The target is a GAF domain-containing protein from Actinomycetes, and the sequence shown may be just one domain of it.

Target sequence: MSELVASQATVERRLLQSVVDVARYAFGAAASSIFLVDPATGELVFEAVSGQGGSRLVGTRFPPGTGIAGWVASSGQSLLVDDLSASPQFARDAAASTDYVPNSLMAAPLFTADGVIGVLEVLDRGATAVRVTADVELFDLLADQAAIGLELLTRLRLGGMDQRSDRALRLLEAVESMLATSHG

The starting design is a 68-residue minibinder with three helices: GLSEEQKAIIIPLLALFDILFYFRDLLSEEAREKLEEKYKKFKEKYGEETIEEVKEEYRKYIDEEKKR

Co-folded model of the target and the binder:
């Protein structure tokens, strides 16, 4: 077998797409997206989308600090908002420009050694989601999957690999905890 | 049948394992050993048959998504 050489960019896209597909499935959501922060401009760039809007949104850019995703990117804190009509931080015009305005949103940062490089979002999670506390833990796990995958792909090019083992070990410890408690 | 809790947890964990196994050559020997250990525990907790059922359900979900 020779897997036809997939470019690193292609593997990166498949990784991020897998994460948003898994997030949408796990939460029964209307949509899930990953934004990456353009390091040169600070803009939020749609890099992967599952659900409403679909792949047509990929490449769409929002100004730095836009909406809840912008707040998560700058603060490094996860956020769950069950009623966006009451949230002054929700960038309603930006959501409308994507042809879908959600009522609820979960967002978590993609943390790496270089800081927050992106944001995972889930829009309008469904009634089949687990309890709120377990939802946050599972959602953070998915964001961490994207982050470690990107670190491993990026650091391949730079040759500095052993730091990734420590992060992988910490994520595997989190898995053990989830297996022991199931929820919350 | 599978509980909604089992469905909500199994696919995210499988995805994490897939990522780590894909990159296994970049991991230390300690991390690879822990990866194998935790994957074994995951399979023991849920059972191979349950995991395969959830994987197939997820594959059908993804296939329907691609038709859009």
């Amino acid at each position: 077998m020779s897997e036809l050489v997939a470019s690193q960019a292609t593997v990166e896209r498949r990784l991020l797409q897998s994460v948003v597909d898994v997030a949408r499935y796990a939460f029964g959501a209307a949509a899930s997206s990953i934004f990456l922060v353009d390091p040169a401009t600070g803009e939020l760039v749609f890099e992967a989308v599952s659900g409403q809007g679909g792949s047509r949104l990929v490449g769409t850019r929002f100004p730095p600090g836009t909406g809840i995703a912008g707040w998560v990117a700058s603060s490094g804190q996860s956020l769950l908002v069950d009623d966006l009509s009451a949230s002054p931080q929700f960038a309603r015009d930006a959501a409308a420009s994507t042809d879908y305005v959600p009522n609820s949103l979960m967002a978590a940062p993609l943390f790496t050694a270089d800081g927050v490089i992106g944001v995972l979002e889930v829009l309008d999670r469904g009634a089949t989601a687990v309890r709120v506390t377990a939802d946050v833990e599972l959602f953070d796990l998915l964001a961490d999957q994207a982050a470690i995958g990107l670190e491993l792909l990026t650091r391949l090019r730079l040759g500095g690999m052993d730091q990734r083992s420590d992060r992988a070990l910490r994520l595997l410890e989190a898995v053990e905890s989830m297996l022991a408690t199931s929820h919350g | 049948g599978l509980s909604e809790e089992q469905k909500a947890i199994i696919i995210p964990l499988l995805a994490l394992f897939d990522i780590l196994f894909y990159f296994r050559d970049l991991l230390s020997e300690e991390a690879r050993e822990k990866l194998e250990e935790k994957y074994k525990k995951f399979k023991e907790k849920y059972g191979e048959e349950t995991i395969e059922e959830v994987k197939e359900e997820y594959r059908k979900y993804i296939d329907e998504e691609k038709k859009r």

The site is largely helical. The target offers hydrophobic side chains such as L15, V22, L138, L152, L169, L172 and L179, interspersed with polar ones such as D21, R24, Q145 and E176. All structures and outcomes here come from a structure prediction model, and none has been checked by experiment.

## Variant 1: position 34

Problem: What happens with K to F at position 34, in the binder's second helix?

Solution: The modelled interface deteriorates, and the binder takes a different pose. K34 lay against the target's L169, whereas F34 meets its D144 and I148. The ring finds a hydrophobic partner, but in an arrangement that serves the binder less well overall.

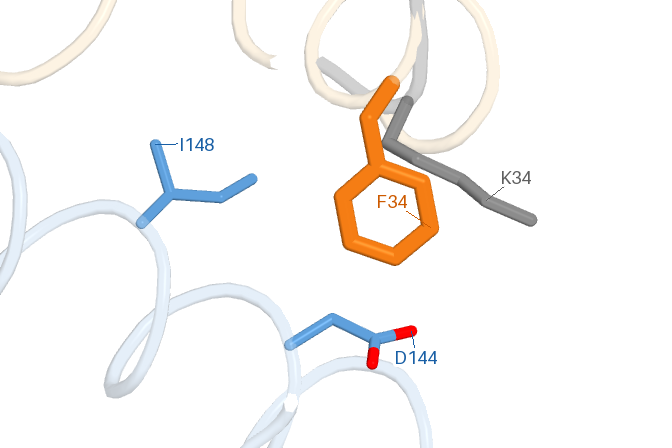
K to F at position 34 near the target's D144 and I148, with the old binder overlaid on the new pose, the old side chain gray, the new one orange and target residues blue. Each close-up shows one of several predicted models, with close polar atoms joined by dashes; the text follows the consensus of the predictions, so the two can differ.

## Variant 2: position 13

Problem: How does L to Q at position 13, in the first helix, fare?

Solution: It comes out behind in the prediction. L13 touched the target's V175; in the altered pose, the backbone of Q13 hydrogen-bonds to the target's Q145. With the whole binder repositioned, the loss cannot be pinned on one hydrophobic contact.

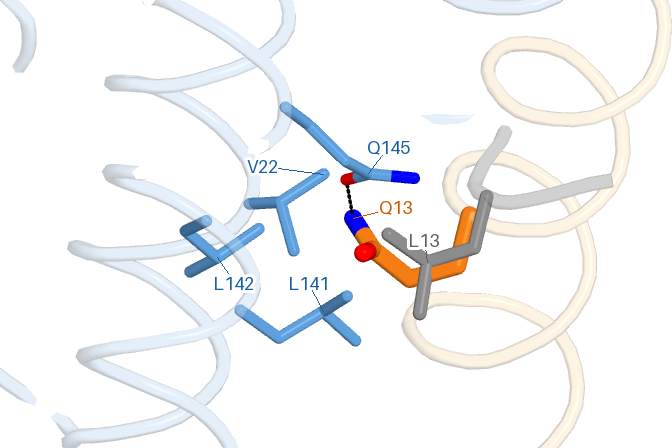
L to Q at position 13, with the old binder overlaid on the new pose, near the target's V22, L141, L142 and Q145.

## Variant 3: position 20

Problem: What does L to P at position 20, in the first helix, do?

Solution: The edit is computed to be unfavorable. The pose shifts, and residue 20 trades the target's L172 for I148. Binder I19 gains target L171, but binder P12 loses L142 and its hydrogen bond to Q145, and binder L13 loses V175. Proline lacks a backbone NH and probably distorts the helix.

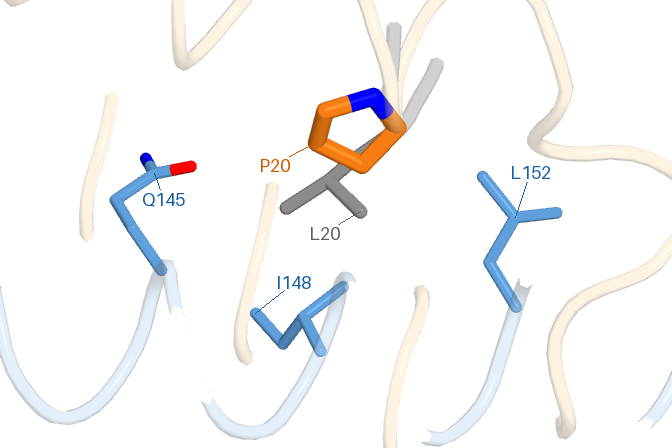
L to P at position 20, with the old binder overlaid on the new pose, near the target's Q145, I148 and L152.

## Variant 4: position 28

Problem: Does S to I at position 28, in the loop after the first helix, matter?

Solution: The prediction comes out about level, although the pose changes. The backbone of S28 hydrogen-bonded to the target's S165, while I28 rests against its E151. The new arrangement brings no advantage, so the starting design stays.

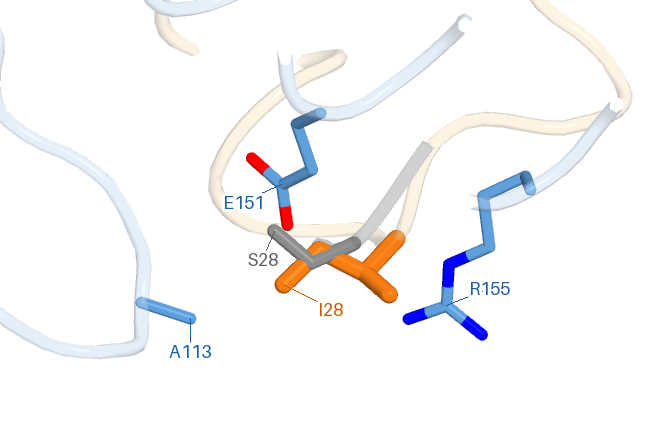
S to I at position 28, with the old binder overlaid on the new pose, near the target's A113, E151 and R155.

## Variant 5: positions 15 and 23

Problem: What follows from A to G at position 15 with F to L at position 23, both in the first helix?

Solution: The modelled interface deteriorates, and the pose shifts. A15 grazed the target's V22 and Q145, and G15 grazes only Q145. F23 covered the target's L152 and L153, but L23 reaches only L152. Glycine's flexibility or leucine's smaller surface could be responsible.

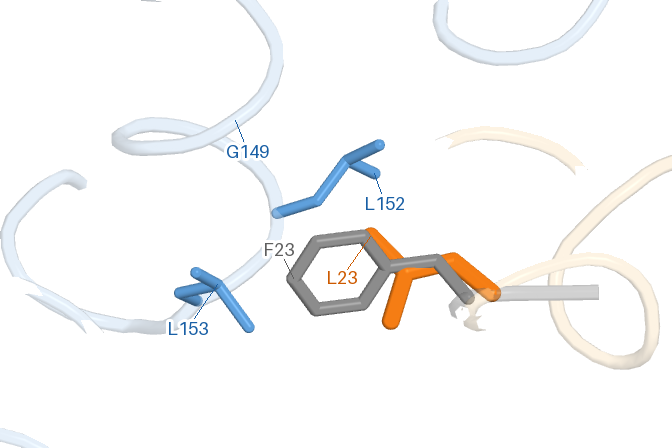
F to L at position 23, near the target's G149, L152 and L153.

## Variant 6: position 22

Problem: What is the effect of Y to D at position 22, in the first helix?

Solution: The modelled interface holds steady, and the edit is not kept. Y22 only brushed the target's V11, and D22 has no lasting contact, while binder L27 picks up target A168. The ring apparently contributes little in this design.

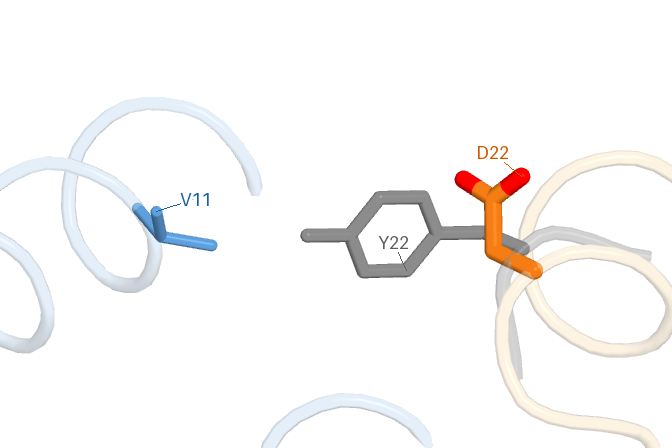
Y to D at position 22, near the target's V11.

## Variant 7: position 10

Problem: How does the first helix take I to M at position 10?

Solution: This variant comes out ahead in the prediction and becomes the best design so far. Neither side chain touches the target consistently, and packing is lost between binder K38 and target E176 and between binder F42 and target L179. The contacts do not explain the gain.

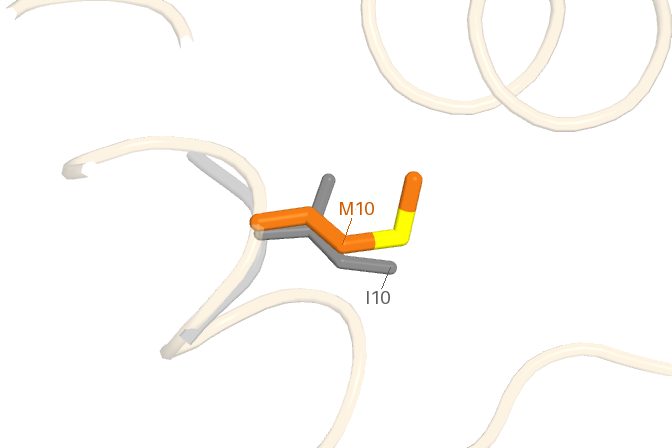
I to M at position 10, with no target residue close enough to draw.

## Variant 8: positions 19 and 66

Problem: With M10 in place, what comes of I to G at position 19 (first helix) and K to A at position 66 (third helix)?

Solution: The pair is computed to be strongly unfavorable. I19 nestled against the target's L15 and Q145, whereas G19 hardly reaches Q145. A66 cannot form K66's salt bridge to the target's D21. The backbone hydrogen bond to Q145 passes from binder P12 to A15, and new packing by binder Q6 and F17 does not compensate. A hydrophobic gap, a looser helix and the missing charge pair are all plausible causes.

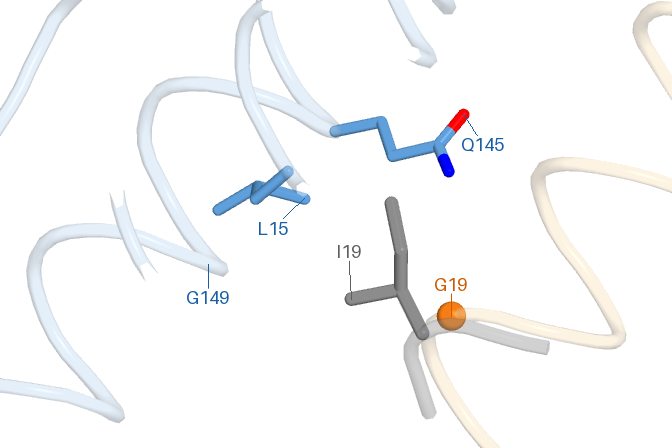
I to G at position 19, near the target's L15, Q145 and G149.

## Variant 9: position 26

Problem: What about L to Y at position 26, in the loop after the first helix?

Solution: The modelled interface improves, and Y26 joins M10 in the best design so far. L26 sat against the target's L152, R155 and L156, yet Y26 only skims L152, M161 and R164. The benefit may lie elsewhere: binder S3 hydrogen-bonds to the backbone of target H183, binder E5 meets S182, and binder Y61 meets R24.

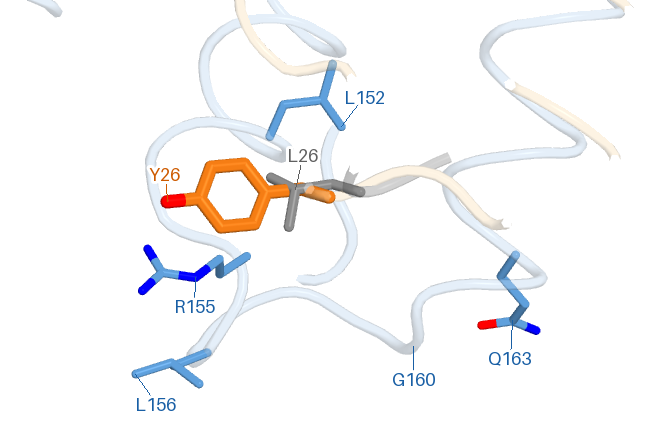
L to Y at position 26, near the target's L152, R155, L156, G160 and Q163.

## Variant 10: position 7

Problem: Does K to M at position 7, early in the first helix, make a difference?

Solution: The variant falls far behind in the prediction. K7 made slight contact with the target's Y25; M7, in a different pose, makes slight contact with its M178. Such faint contacts cannot explain the drop, though removing a charge may favor another docking arrangement.

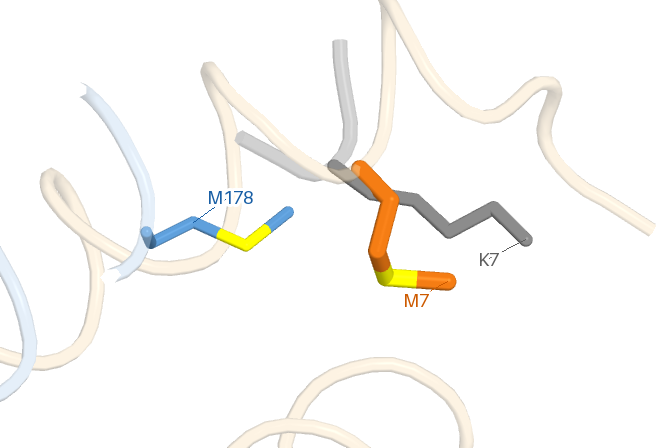
K to M at position 7, with the old binder overlaid on the new pose, near the target's M178.

## Variant 11: positions 34 and 46

Problem: How does the second helix respond to K to E at position 34 with Y to Q at position 46?

Solution: Together they are computed to be unfavorable. E34 keeps the contact with the target's L169 but brings a negative charge close to its E173. Q46 retains only a trace of Y46's packing on target L179. Repulsion, lost hydrophobic cover or both may outweigh a new backbone hydrogen bond from binder Y26 to target R164.

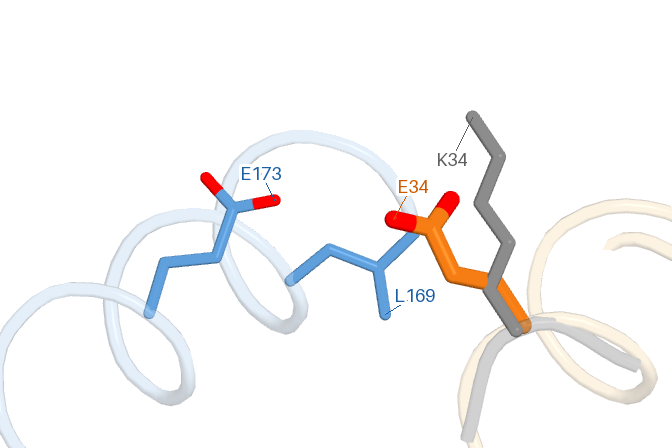
K to E at position 34, near the target's L169 and E173.

## Variant 12: position 45

Problem: Where does K to L at position 45, in the second helix, lead?

Solution: The modelled interface deteriorates sharply. K45 just brushed the target's A180, while L45 presses against its L179 and H183. Binder L13, I19 and S28 also gain contacts. However, binder S3, E5 and Q6 lose their holds on target H183, S182 and L179, respectively. Leucine may displace the binder's N-terminal end by competing for the same patch.

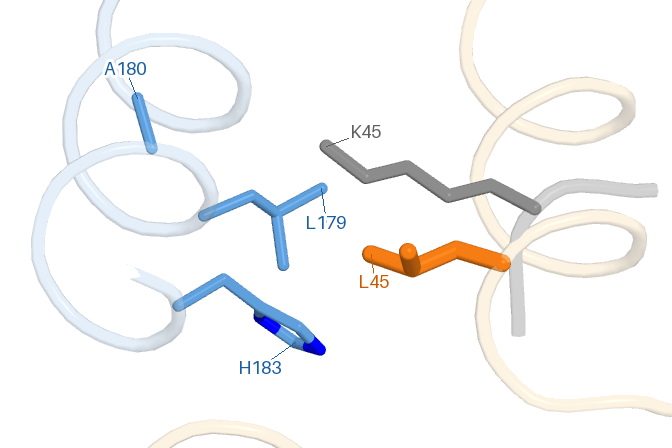
K to L at position 45, near the target's L179, A180 and H183.

## Variant 13: positions 12 and 15

Problem: What results from P to V at position 12 with A to N at position 15, both in the first helix?

Solution: The pair comes out ahead in the prediction and is carried forward. V12 keeps proline's contacts with the target's V22 and L138 and the backbone hydrogen bond to Q145, losing L142. Where A15 only grazed the target's S18, V22 and Q145, N15 hydrogen-bonds to S18 and Q145 and packs against V22. Binder F23 also gains target V11, and binder Y26 hydrogen-bonds to R155.

Asparagine's amide can both donate and accept hydrogen bonds, which suits these polar partners, and valine may make the helix more regular. Neither edit is tested alone, so the credit is shared.

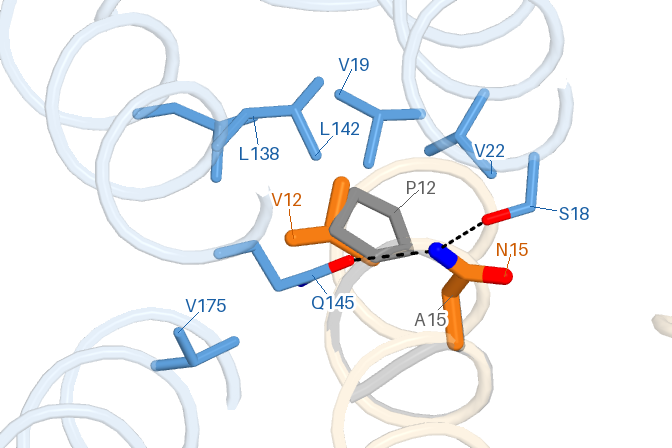
P to V at position 12 and A to N at position 15, near the target's S18, V22, L138, L142 and Q145.

## Variant 14: position 57

Problem: What does reversing a charge, E to K at position 57 in the third helix, do?

Solution: The prediction is essentially unchanged, and E57 stays. Both side chains merely skim the target's Y25, suggesting that charge matters little at this edge. Binder R68 now lies near the similarly charged target R24, at no evident cost.

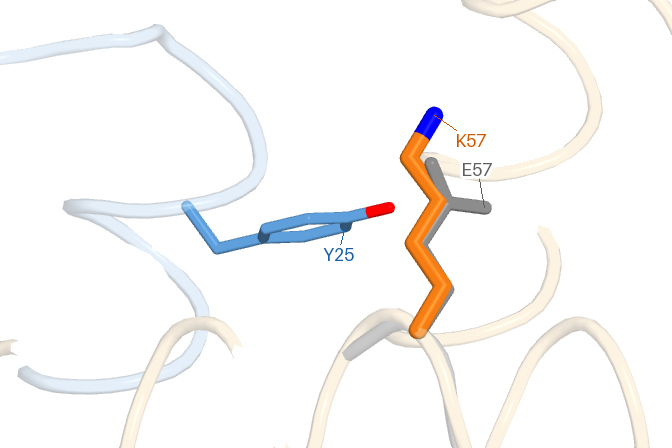
E to K at position 57, near the target's Y25.

## Variant 15: position 13

Problem: How does L to E at position 13, in the first helix, turn out?

Solution: It is computed to be neutral and is not adopted. Like leucine, E13 lies against the target's V175 and E176, despite sharing the latter's charge. Its methylene groups may supply enough packing. Glutamine fared worse here in the starting design, so polarity alone does not explain that loss; the surrounding sequence may matter.

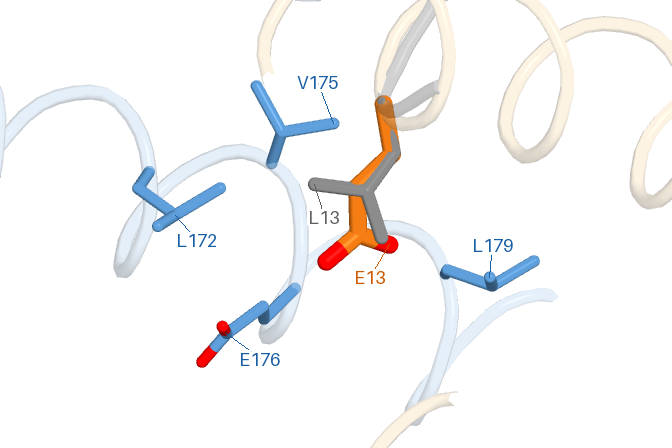
L to E at position 13, near the target's L172, V175, E176 and L179.

## Variant 16: position 65

Problem: What happens with E to K at position 65, late in the third helix?

Solution: The variant draws level with the best design so far, which stays. E65 touched the target's G51 and formed a salt bridge with its R24. K65 still lies against R24, now positive beside positive, and binder E5 loses a hydrogen bond to target T133. The salt bridge seems dispensable, perhaps because water screens it.

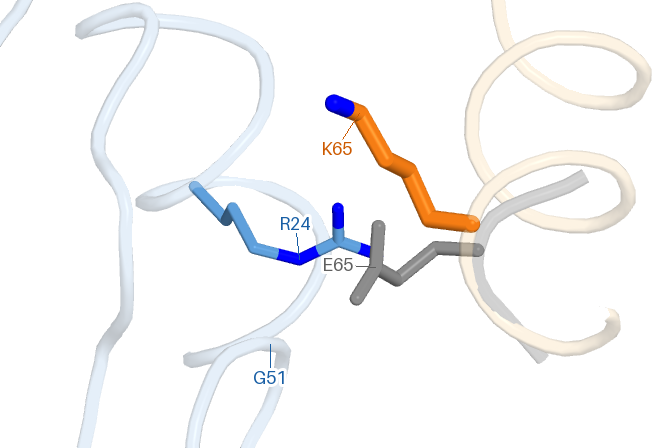
E to K at position 65, near the target's R24 and G51.

## Variant 17: position 6

Problem: What is the effect of Q to T at position 6, early in the first helix?

Solution: The modelled interface neither improves nor deteriorates, so Q6 remains. It touched the target's L179 and hydrogen-bonded to the backbone of S182; the shorter T6 bonds to S182 but misses L179. Binder F42 takes over from M10 against L179, and binder E5 loses its bond to target T133. The changes appear to balance.

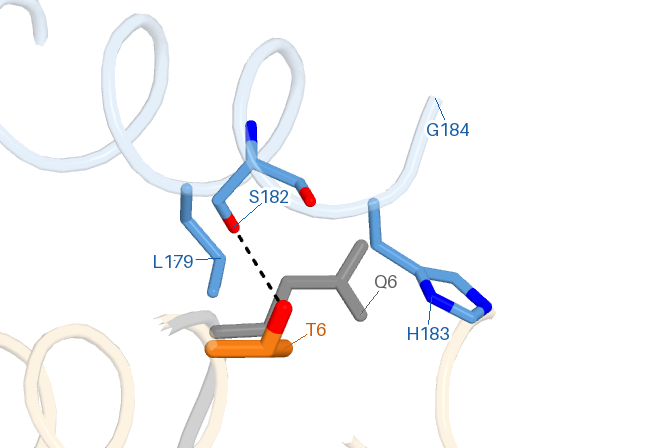
Q to T at position 6, near the target's L179, S182, H183 and G184.

## Variant 18: position 61

Problem: How does Y to F at position 61, in the third helix, compare?

Solution: The computed outcome is much the same, and Y61 stays. Both rings rest on the target's R24 and Y25, but phenylalanine lacks the hydroxyl that hydrogen-bonds to its T128. That bond seems to add little.

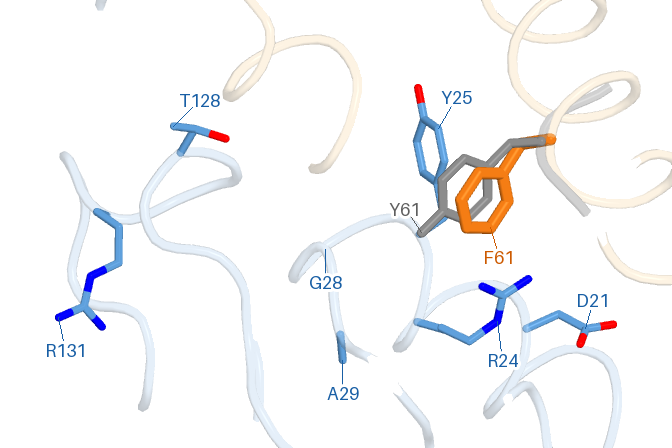
Y to F at position 61, near the target's R24, Y25 and T128.

## What this target wants

The best design overall is variant 13, which carries I to M at position 10, P to V at position 12, A to N at position 15 and L to Y at position 26. It comes out far ahead of the start in the prediction, and its interface is modelled with confidence.

Final sequence: GLSEEQKAIMIVLLNLFDILFYFRDYLSEEAREKLEEKYKKFKEKYGEETIEEVKEEYRKYIDEEKKR

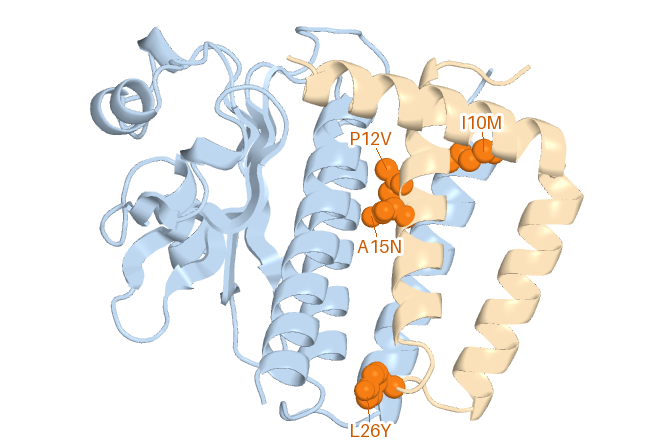
The final complex, with the target pale blue, the binder pale orange and side chains that differ from the start as orange spheres.

The predictions favor an intact first helix with a mostly hydrophobic face. Binder V12 meets target V22 and L138, I19 meets L15, L16 and L20 meet L172, and F23 covers L152 and L153. Within that face, they favor N15, introduced alongside V12, as a polar partner for the target's S18 and Q145. They also favor binder M10 and Y26, which in the final model contact target L179 and R155.

Around this core, the favored design places binder K34 and K38 near the target's acidic E173 and E176, Y46 on L179, and the rings of Y58 and Y61 on Y25. Binder positions 6, 22, 57 and 65 tolerate the replacements tried, and position 61 can do without its hydroxyl.

The predictions argue against proline at binder position 20, glutamine at 13, and hydrophobic replacements for the lysines at 7, 34 and 45. Glycine at 15 or 19 and glutamate at 34 also warrant caution, though each is tested only alongside another edit. Above all, the predictions favor added packing only when the existing pose and its neighboring contacts largely survive.